# Reading a minibinder interface on the ribonuclease VapC

The binder covers a mostly helical patch on the bacterial ribonuclease VapC. Leucines, alanines, a proline and a valine make up its nonpolar middle, with charged side chains and exposed backbone around the rim.

Target sequence: MIVLDTSAVVALLRGEDDAPHMARAIADADGCILSAVSHLEAAMVLTGRSGAGAAEDLDALIERVGIEVVPFDRRQSELARDAFLRFGKGRHPAALNFGDCAAYALAAGRGLPLLFKGNDFSQSDIQAVLVPDS

Starting minibinder, 94 residues: SEERKIAKKVISAAKELIEEVPYAKNLNDMAITLVAILKDLRKLNRKKGEEFIKEILDAFADYLSGKISDEEFREAIKKIAKAALKFVKEEYGQ

Predicted complex (target, then binder):
């Protein structure tokens, strides 16, 4: 099981440089979960860059891949708040923003690794999904 | 059995993907969907599943780097999906 950050989902659907590595991570995982906050953020980013049909493409992908979208609850809110206090933008070089803290909270709360683009969380203490070099 | 349920899912999903690919506007979505189908195939047969996954990921990397065109990638997705469908039908079909 792995958690997908917004950056990973966006990279996959837009075909960014990291897309093959994201697809490999999904292939290697037993399953994928996505915070409802990350789902909304991805829909907004994709719509802004690719137009209204992009949000429908995201939902179709979620259904076909079997990605579980997890509701954001109070426990996750508390974990996200703690992540912001420790690693938040304006407080720490990791500079986690609102969406980052939500993805962090789901991953940390479930004890699962997080899949993200580049170095977005690398200065935090989150467990990263490891993808072998091709 | 669990194998038969997985095999039915793979067969159904592969058929749908093959029918959709000629008209798809987003080939990245099609490639990722094929990866998901092949993950289920790997549950049935690890070696063949990994082999097909490698094929689609290699084609995806070639597409993103510009080594192959949209039409070449579309054909690669269809070819791999058809090969996977044939394999599962022959090994786990009726």
């Amino acid at each position: 099981m792995i958690v997908l950050d917004t950056s990973a989902v966006v990279a996959l659907l837009r075909g960014e440089d990291d897309a093959p590595h994201m697809a490999r991570a999904i292939a290697d995982a037993d399953g994928c979960i996505l915070s409802a906050v990350s789902h909304l953020e991805a829909a907004m980013v994709l719509t802004g860059r690719s137009g209204a049909g992009a949000a429908e493409d995201l939902d179709a992908l979620i259904e076909r891949v079997g990605i579980e979208v997890v509701p954001f609850d109070r426990r996750q809110s508390e974990l996200a708040r703690d992540a912001f206090l420790r690693f938040g933008k304006g407080r720490h070089p990791a500079a986690l923003n609102f969406g980052d803290c939500a993805a962090y909270a789901l991953a940390a709360g479930r004890g699962l690794p997080l899949l993200f683009k580049g170095n977005d969380f690398s200065q935090s203490d989150i467990q990263a999904v490891l993808v072998p070099d091709s | 059995s669990e194998e038969r349920k997985i095999a039915k899912k793979v067969i159904s999903a592969a058929k749908e993907l093959i029918e959709e690919v000629p008209y798809a506007k987003n080939l990245n979505d099609m490639a990722i969907t094929l990866v998901a189908i092949l993950k289920d195939l790997r549950k049935l047969n690890r070696k063949k599943g990994e082999e097909f996954i490698k094929e689609i990921l290699d084609a995806f990397a070639d597409y993103l780097s510009g080594k192959i065109s949209d039409e070449e990638f579309r054909e690669a997705i269809k070819k791999i999906a058809k090969a996977a469908l044939k394999f599962v039908k022959e090994e786990y079909g009726q």

All structures and effects on binding described here are computed predictions, and none has been measured.

The binder works mainly through two helices. Helix 2 runs from target L13, past L61 and V65, to the loop after target A27, while helix 3 lies along the target stretch from G15 to A27. Each step makes one or more replacements in the parent, meaning the best design so far. Replacements always refer to the binder.

## The nonpolar faces of helices 2 and 3

If I32Y, T33Y and F60M are applied together, binding is predicted to go down. In the parent, binder I32 rests on target L12 and L61, T33 lies against target R64, and F60 on helix 3 covers target A19 and A23. The variant cannot be placed reliably on the target, so it has no new contacts to read. Adjacent tyrosines may be too bulky for helix 2, but their effect cannot be separated from the loss of the phenylalanine ring. The starting design remains the parent.

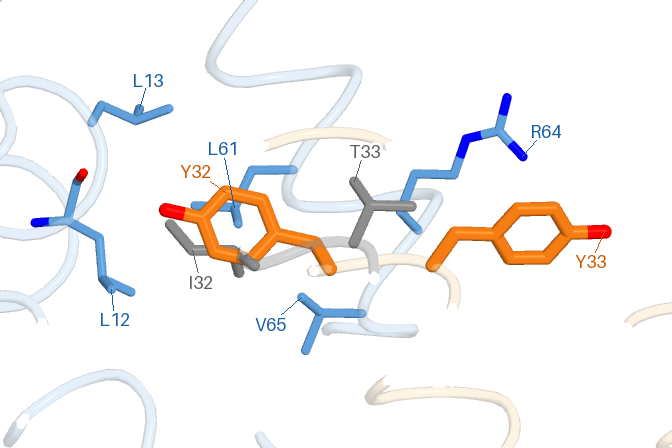
I32Y and T33Y beside target L12, L13, L61, R64 and V65, with old side chains in gray, new ones in orange and target residues in blue. The close-ups each come from a single predicted structure, whose polar contacts are dashed; the description keeps to bonds found in a majority of the models.

The L64V variant shows greatly improved predicted binding. This helix 3 position meets target G15 and P20 with either side chain, but with valine, binder F60 also reaches target P20. Glycine and proline offer little room to bury a long side chain, so the shorter valine plausibly lets the helix settle more snugly. L64V is carried forward.

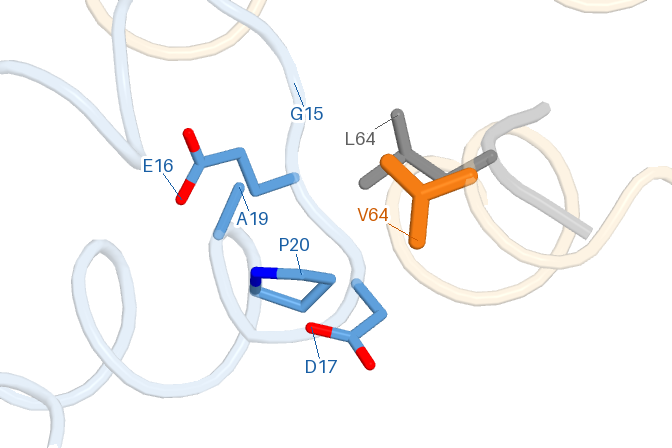
L64V beside target G15, E16, D17, A19 and P20.

## Along helix 2

The next step is D29N, and the predicted outcome is a gain of affinity. Binder D29 forms a salt bridge with target R64. Asparagine gives that up, instead lying against target L13 and hydrogen bonding to the backbone of target D57. A neutral amide probably suits a spot between a leucine and an acidic residue better than a carboxylate does. Binder R42 also comes close to the like charge of target R24, yet the net result is favorable, and D29N joins the parent.

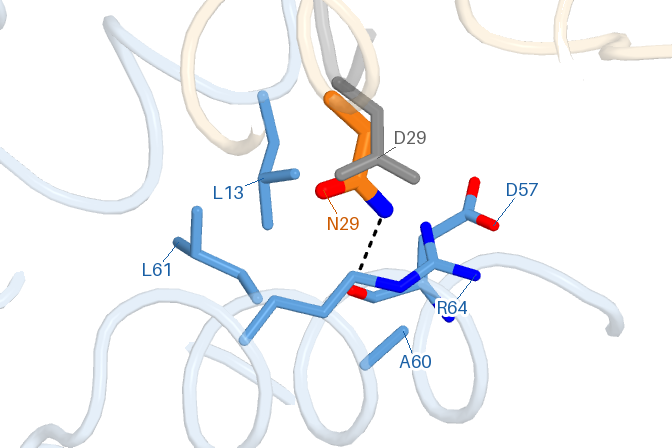
D29N among target L13, D57, A60, L61 and R64.

Versus the parent, the I32L variant is predicted to be about an equally good binder. Leucine keeps the contacts with target L12 and L61 and adds target A23. Elsewhere, binder V64 picks up target D17 while binder N28 loses target G15. This hydrophobic site seems to accept either isomer, and the parent keeps I32.

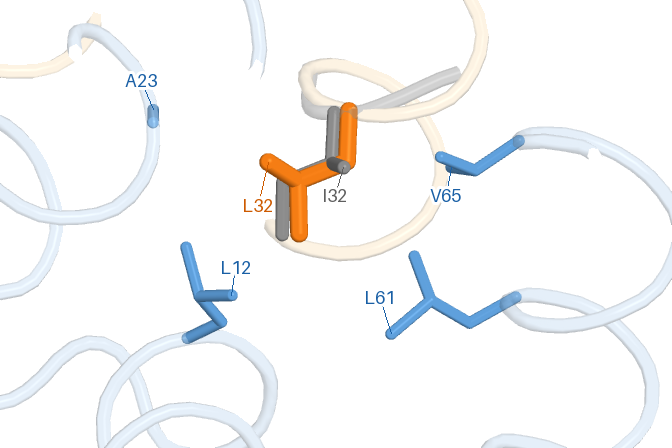
I32L with target L12, A23, L61 and V65.

For V35S, modelled binding is much lower. Binder V35 sits against target A27, whereas serine makes no lasting contact. The loss spreads in both directions along helix 2, with binder N28 no longer resting on target L13, nor K39 on target I26. A small hydroxyl side chain is a poor partner for an alanine methyl, and the valine may help seat the whole helix. V35 stays.

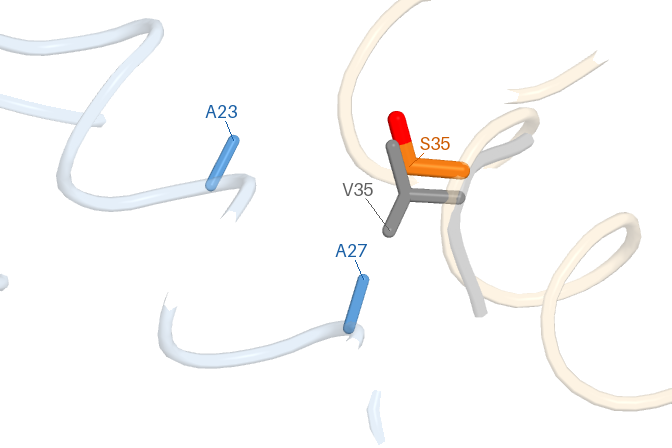
V35S opposite target A23 and A27.

## Around target A27 and the neighboring surface

If I53V is applied, binding is expected to stay about flat. Binder I53, on helix 3, only grazes target R24 and A27, and valine does the same. Trimming a carbon from such a marginal contact apparently costs little, and the parent is unchanged.

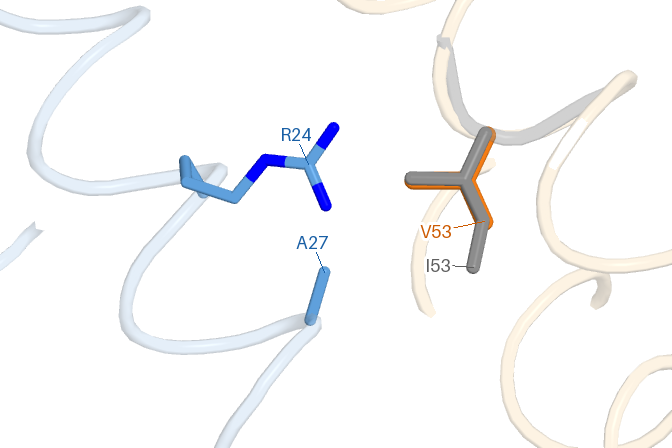
I53V near target R24 and A27.

The variant combining I32K, R42L and L57Q shows sharply reduced predicted binding, and it docks differently. Position 32 leaves target L12 and L61, with the lysine just brushing target A29, D30 and G31. Leucine at 42 loses the arginine's hydrogen bond to the backbone of target A27. Glutamine at 57 trades packing on target A23 and R24 for glancing contact with R24, A27 and D28. A charge in the hydrophobic site at 32 is a reasonable suspect, though this step does not isolate it. None of the replacements is kept.

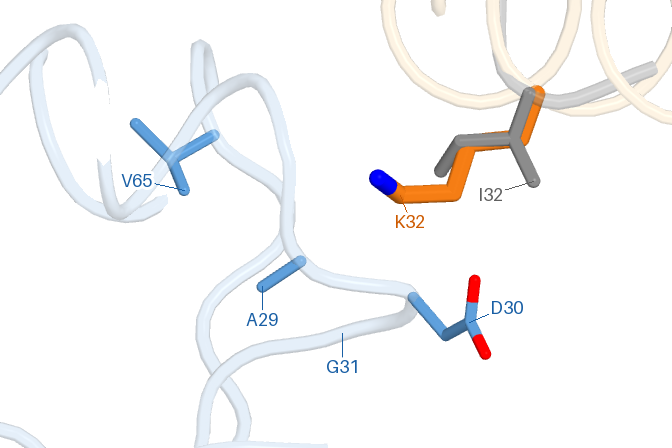
I32K, with the old binder laid onto the new pose, near target A29, D30, G31 and V65.

With A36M, R42I and V64Q together, the predicted outcome is a large loss of affinity. Methionine extends the contact at 36 from target V65 to I26 as well, but isoleucine at 42 loses hold of the target A27 backbone. Glutamine at 64 leaves target G15 and P20 for D17. Binder K39 also stops packing against target I26, and binder A61 comes off target P20. The longer side chains at 36 and 64 may be propping the helices away from the surface. The parent stands.

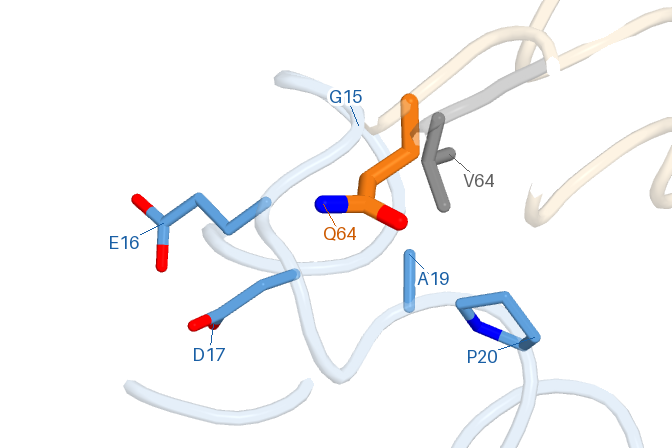
V64Q beside target G15, E16, D17, A19 and P20.

Versus the parent, the variant with A36E, I53L and L57N is predicted to be a far weaker binder. In the parent, A36 meets target V65, I53 skims target R24 and A27, and L57 covers target A23 and R24. No dependable arrangement emerges for the variant. Putting a carboxylate and a short amide against largely nonpolar surface could explain that, but the blame cannot be divided. The set is dropped.

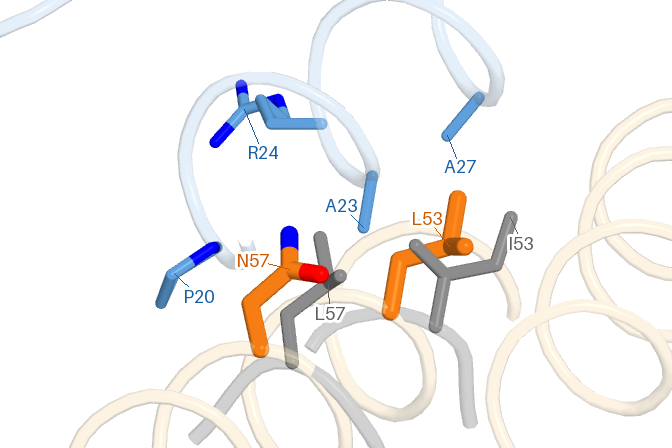
L57N and I53L near target P20, A23, R24 and A27.

For R42A, computed binding is lower. Alanine cannot reach the backbone of target A27, and removing the like-charge approach to target R24 evidently does not compensate. Binder N28 also loses its packing against target L13 and G15, and binder A36 leaves target V65, which suggests that helix 2 loosens with so short a residue at its end. R42 is retained.

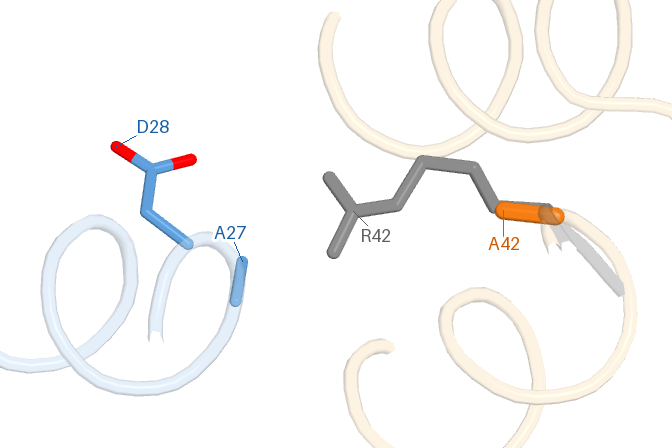
R42A beside target A27 and D28.

## Helix 3 and the loop beyond it

If S69T is applied, predicted binding stays essentially level. Binder position 69 lies in the loop after helix 3, where neither serine nor threonine keeps any contact with the target. An extra methyl group there has no obvious partner, and the parent keeps serine.

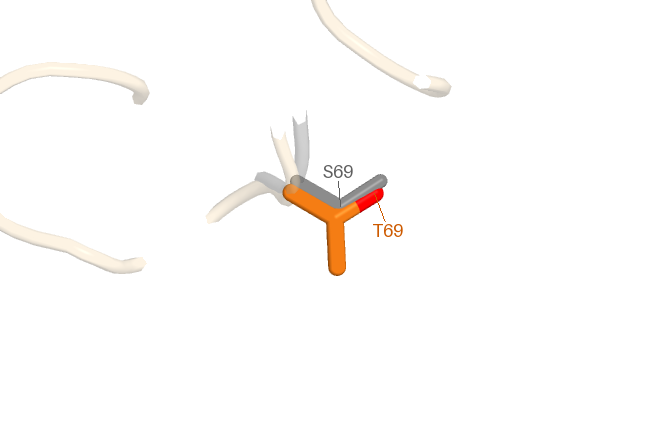
S69T, with no target residue close enough to be drawn.

The variant carrying A36I, L57P and F60L shows reduced binding in the prediction. Isoleucine at 36 still meets target V65. Proline at 57 keeps target R24, and leucine at 60 keeps target A19 and P20, but both let go of target A23. Binder N26 gains target D57, while binder N28 and N29 lose packing around target L13. Proline lacks the backbone NH that a helix needs, so distortion of helix 3 may add to the cost of uncovering A23. The parent is kept.

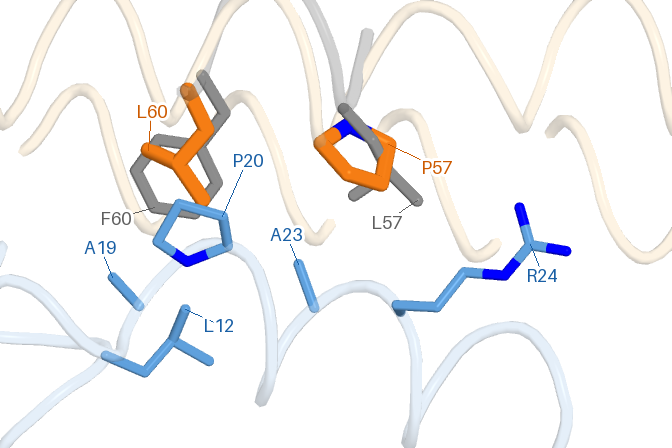
F60L and L57P with target L12, A19, P20, A23 and R24.

## From target L61 across to the R24 rim

The next step combines N29L, A36V and I53L, and the predicted outcome is a gain of affinity. Leucine at 29 gives up the backbone hydrogen bond to target D57, but nestles against target L13, D57, A60 and L61. Valine at 36 reaches target R64 as well as V65, and leucine at 53 turns a glancing touch into proper packing on target A27.

Around them, binder T33 gains a hydrogen bond to target R64, N26 meets target D57 and V64 meets target D17, although K39 loses its packing on target I26. Fuller nonpolar coverage is the likely benefit, but the credit belongs to the set. All three replacements enter the parent.

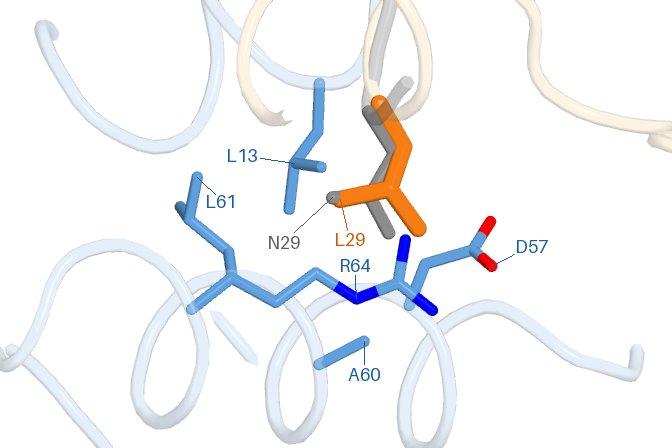
N29L among target L13, D57, A60, L61 and R64.

Versus this new parent, the R42I variant is expected to bind about equally well. Binder R42 now has a salt bridge with target D28 alongside its hydrogen bond to the target A27 backbone, and isoleucine loses both. However, the like-charge approach to target R24 goes too, and binder L53 moves against that arginine. These effects may cancel. The contrast with R42A could reflect either the larger side chain or the changed parent. R42 stays.

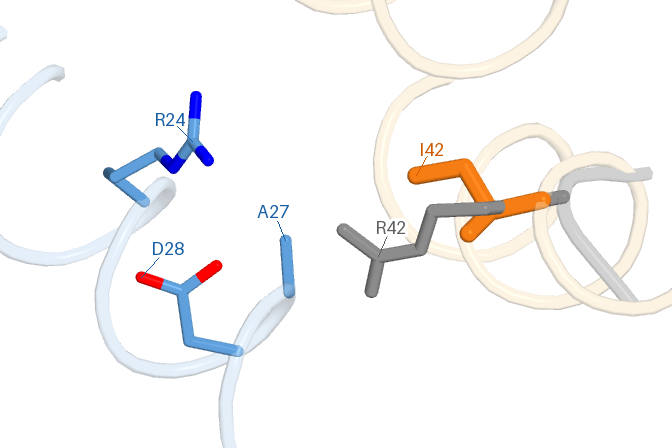
R42I near target R24, A27 and D28.

For E50Q, predicted binding is steady. Binder E50, on helix 3, forms a salt bridge with target R24 but also sits near the negative charge of target D28. Glutamine engages neither, and binder L53 slips off target A27. Losing an attraction and a repulsion together plausibly comes out even, and the replacement is not kept.

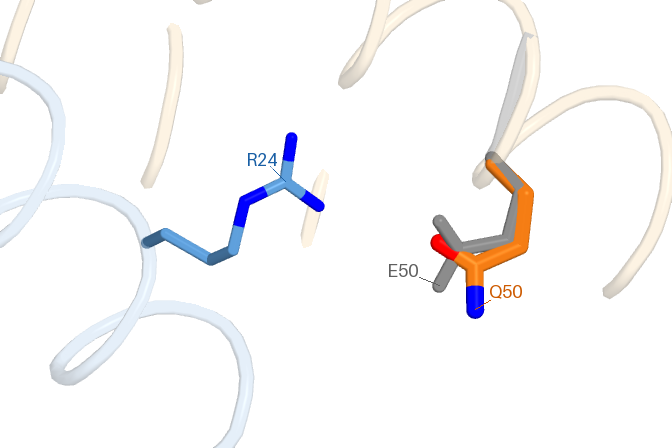
E50Q beside target R24.

## The central contacts and their polar edges

If I32V, V36A and R42I are applied together, binding is predicted to stay roughly flat. Valine at 32 still reaches target L12 and L61, and alanine at 36 keeps target V65 while losing R64. As before, isoleucine at 42 disengages and binder L53 picks up target R24. Smaller nonpolar residues seem acceptable at 32 and 36, which hints that A36V is not the sole source of the earlier gain. The parent does not change.

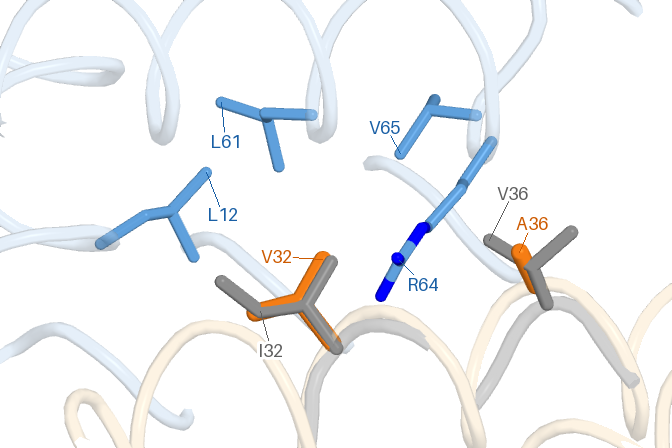
I32V and V36A with target L12, L61, R64 and V65.

The variant with N28Y, T33E and A61M shows greatly reduced predicted binding. In the parent, N28 hydrogen bonds to the backbone of target L13 and tucks against L13 and G15. Binder T33 both bonds to and leans on target R64, and binder A61 touches target P20. The variant has no trustworthy placement, so contacts cannot pinpoint the cause. Each replacement adds bulk at a close contact, and crowding may outweigh any attraction between the glutamate and target R64. None is carried forward.

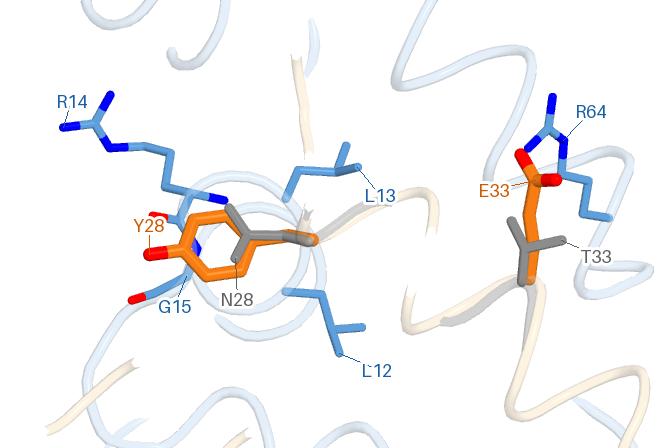
N28Y and T33E, with the variant laid onto the earlier design's pose, near target L12, L13, R14, G15 and R64.

With E50K, the predicted outcome is essentially no change in affinity. The salt bridge to target R24 and the repulsion from target D28 both disappear, the lysine finds no stable partner, and binder L53 again loses target A27. Since acidic, neutral and basic residues fare alike, charge at this rim position seems to matter little. The parent keeps E50.

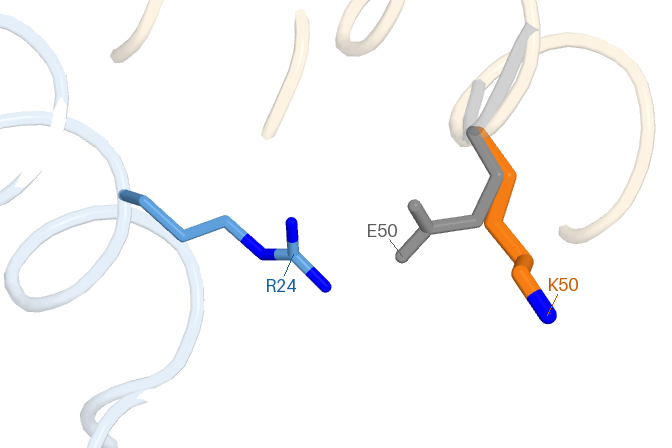
E50K beside target R24.

Versus the parent, the L57Q variant is predicted to be about as good a binder. Leucine lies over target A23 and R24, while glutamine shifts to target P20 and R24. Its methylene groups can probably supply some packing while the amide stays exposed. This makes L57Q a less likely cause of the large loss seen alongside I32K and R42L, although that step has a different parent. L57 is retained.

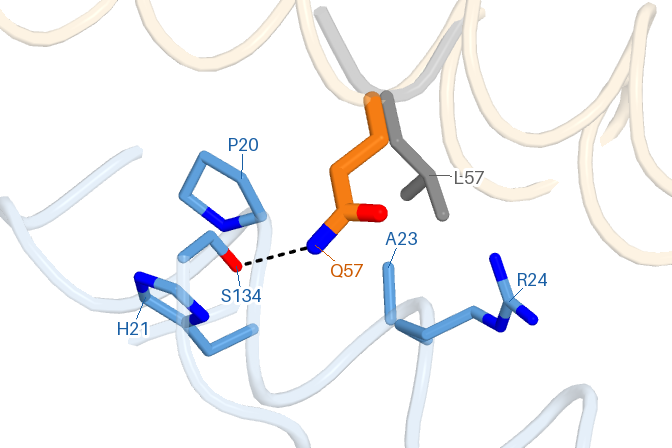
L57Q with target P20, H21, A23, R24 and S134.

## The interface as a whole

The best design overall is the parent formed by the N29L, A36V and I53L step. It differs from the start by D29L, A36V, I53L and L64V, and it is predicted to bind far better, with a confidently modelled interface.

Final sequence: SEERKIAKKVISAAKELIEEVPYAKNLNLMAITLVVILKDLRKLNRKKGEEFLKEILDAFADYVSGKISDEEFREAIKKIAKAALKFVKEEYGQ

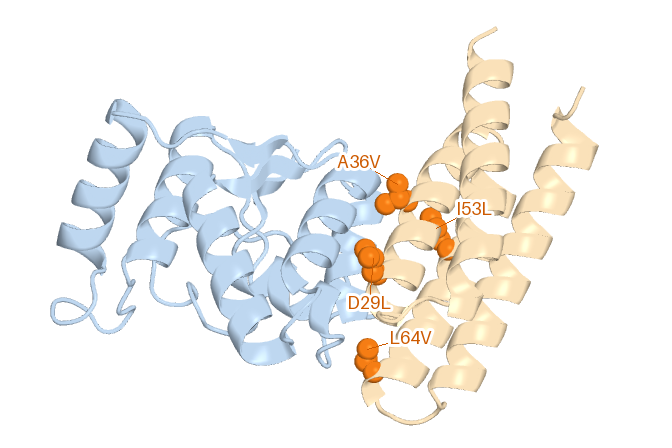
The whole final complex, with the target in pale blue, the binder in pale orange and the side chains that differ from the start as orange spheres.

On helix 2, the predictions favor a stripe of modest nonpolar side chains. That means leucine at 29 toward target L13 and L61, an aliphatic residue at 32 on target L12 and L61, valine at 35 over target A23 and A27, and valine or alanine at 36 on target V65. On helix 3, the favored design has L53 on target A27, F60 across target A19, P20 and A23, and A61 on target P20. Valine is strongly preferred to leucine at binder position 64.

Polar contacts frame this core, with binder N26 and N28 bonding to the backbone of target L13, K39 to the backbone of target I26 and A29, and E20 and T33 engaging target R64. In the predictions, the binder tolerates glutamine or lysine at 50, glutamine at 57, threonine at 69 and isoleucine at 42.

The predictions disfavor serine at 35, aspartate at 29 and, in the parent where it is tried, alanine at 42. On the less direct evidence of combined replacements, they also argue against charges at 32 or 36, tyrosines early in helix 2, proline within helix 3 and a long polar side chain at 64.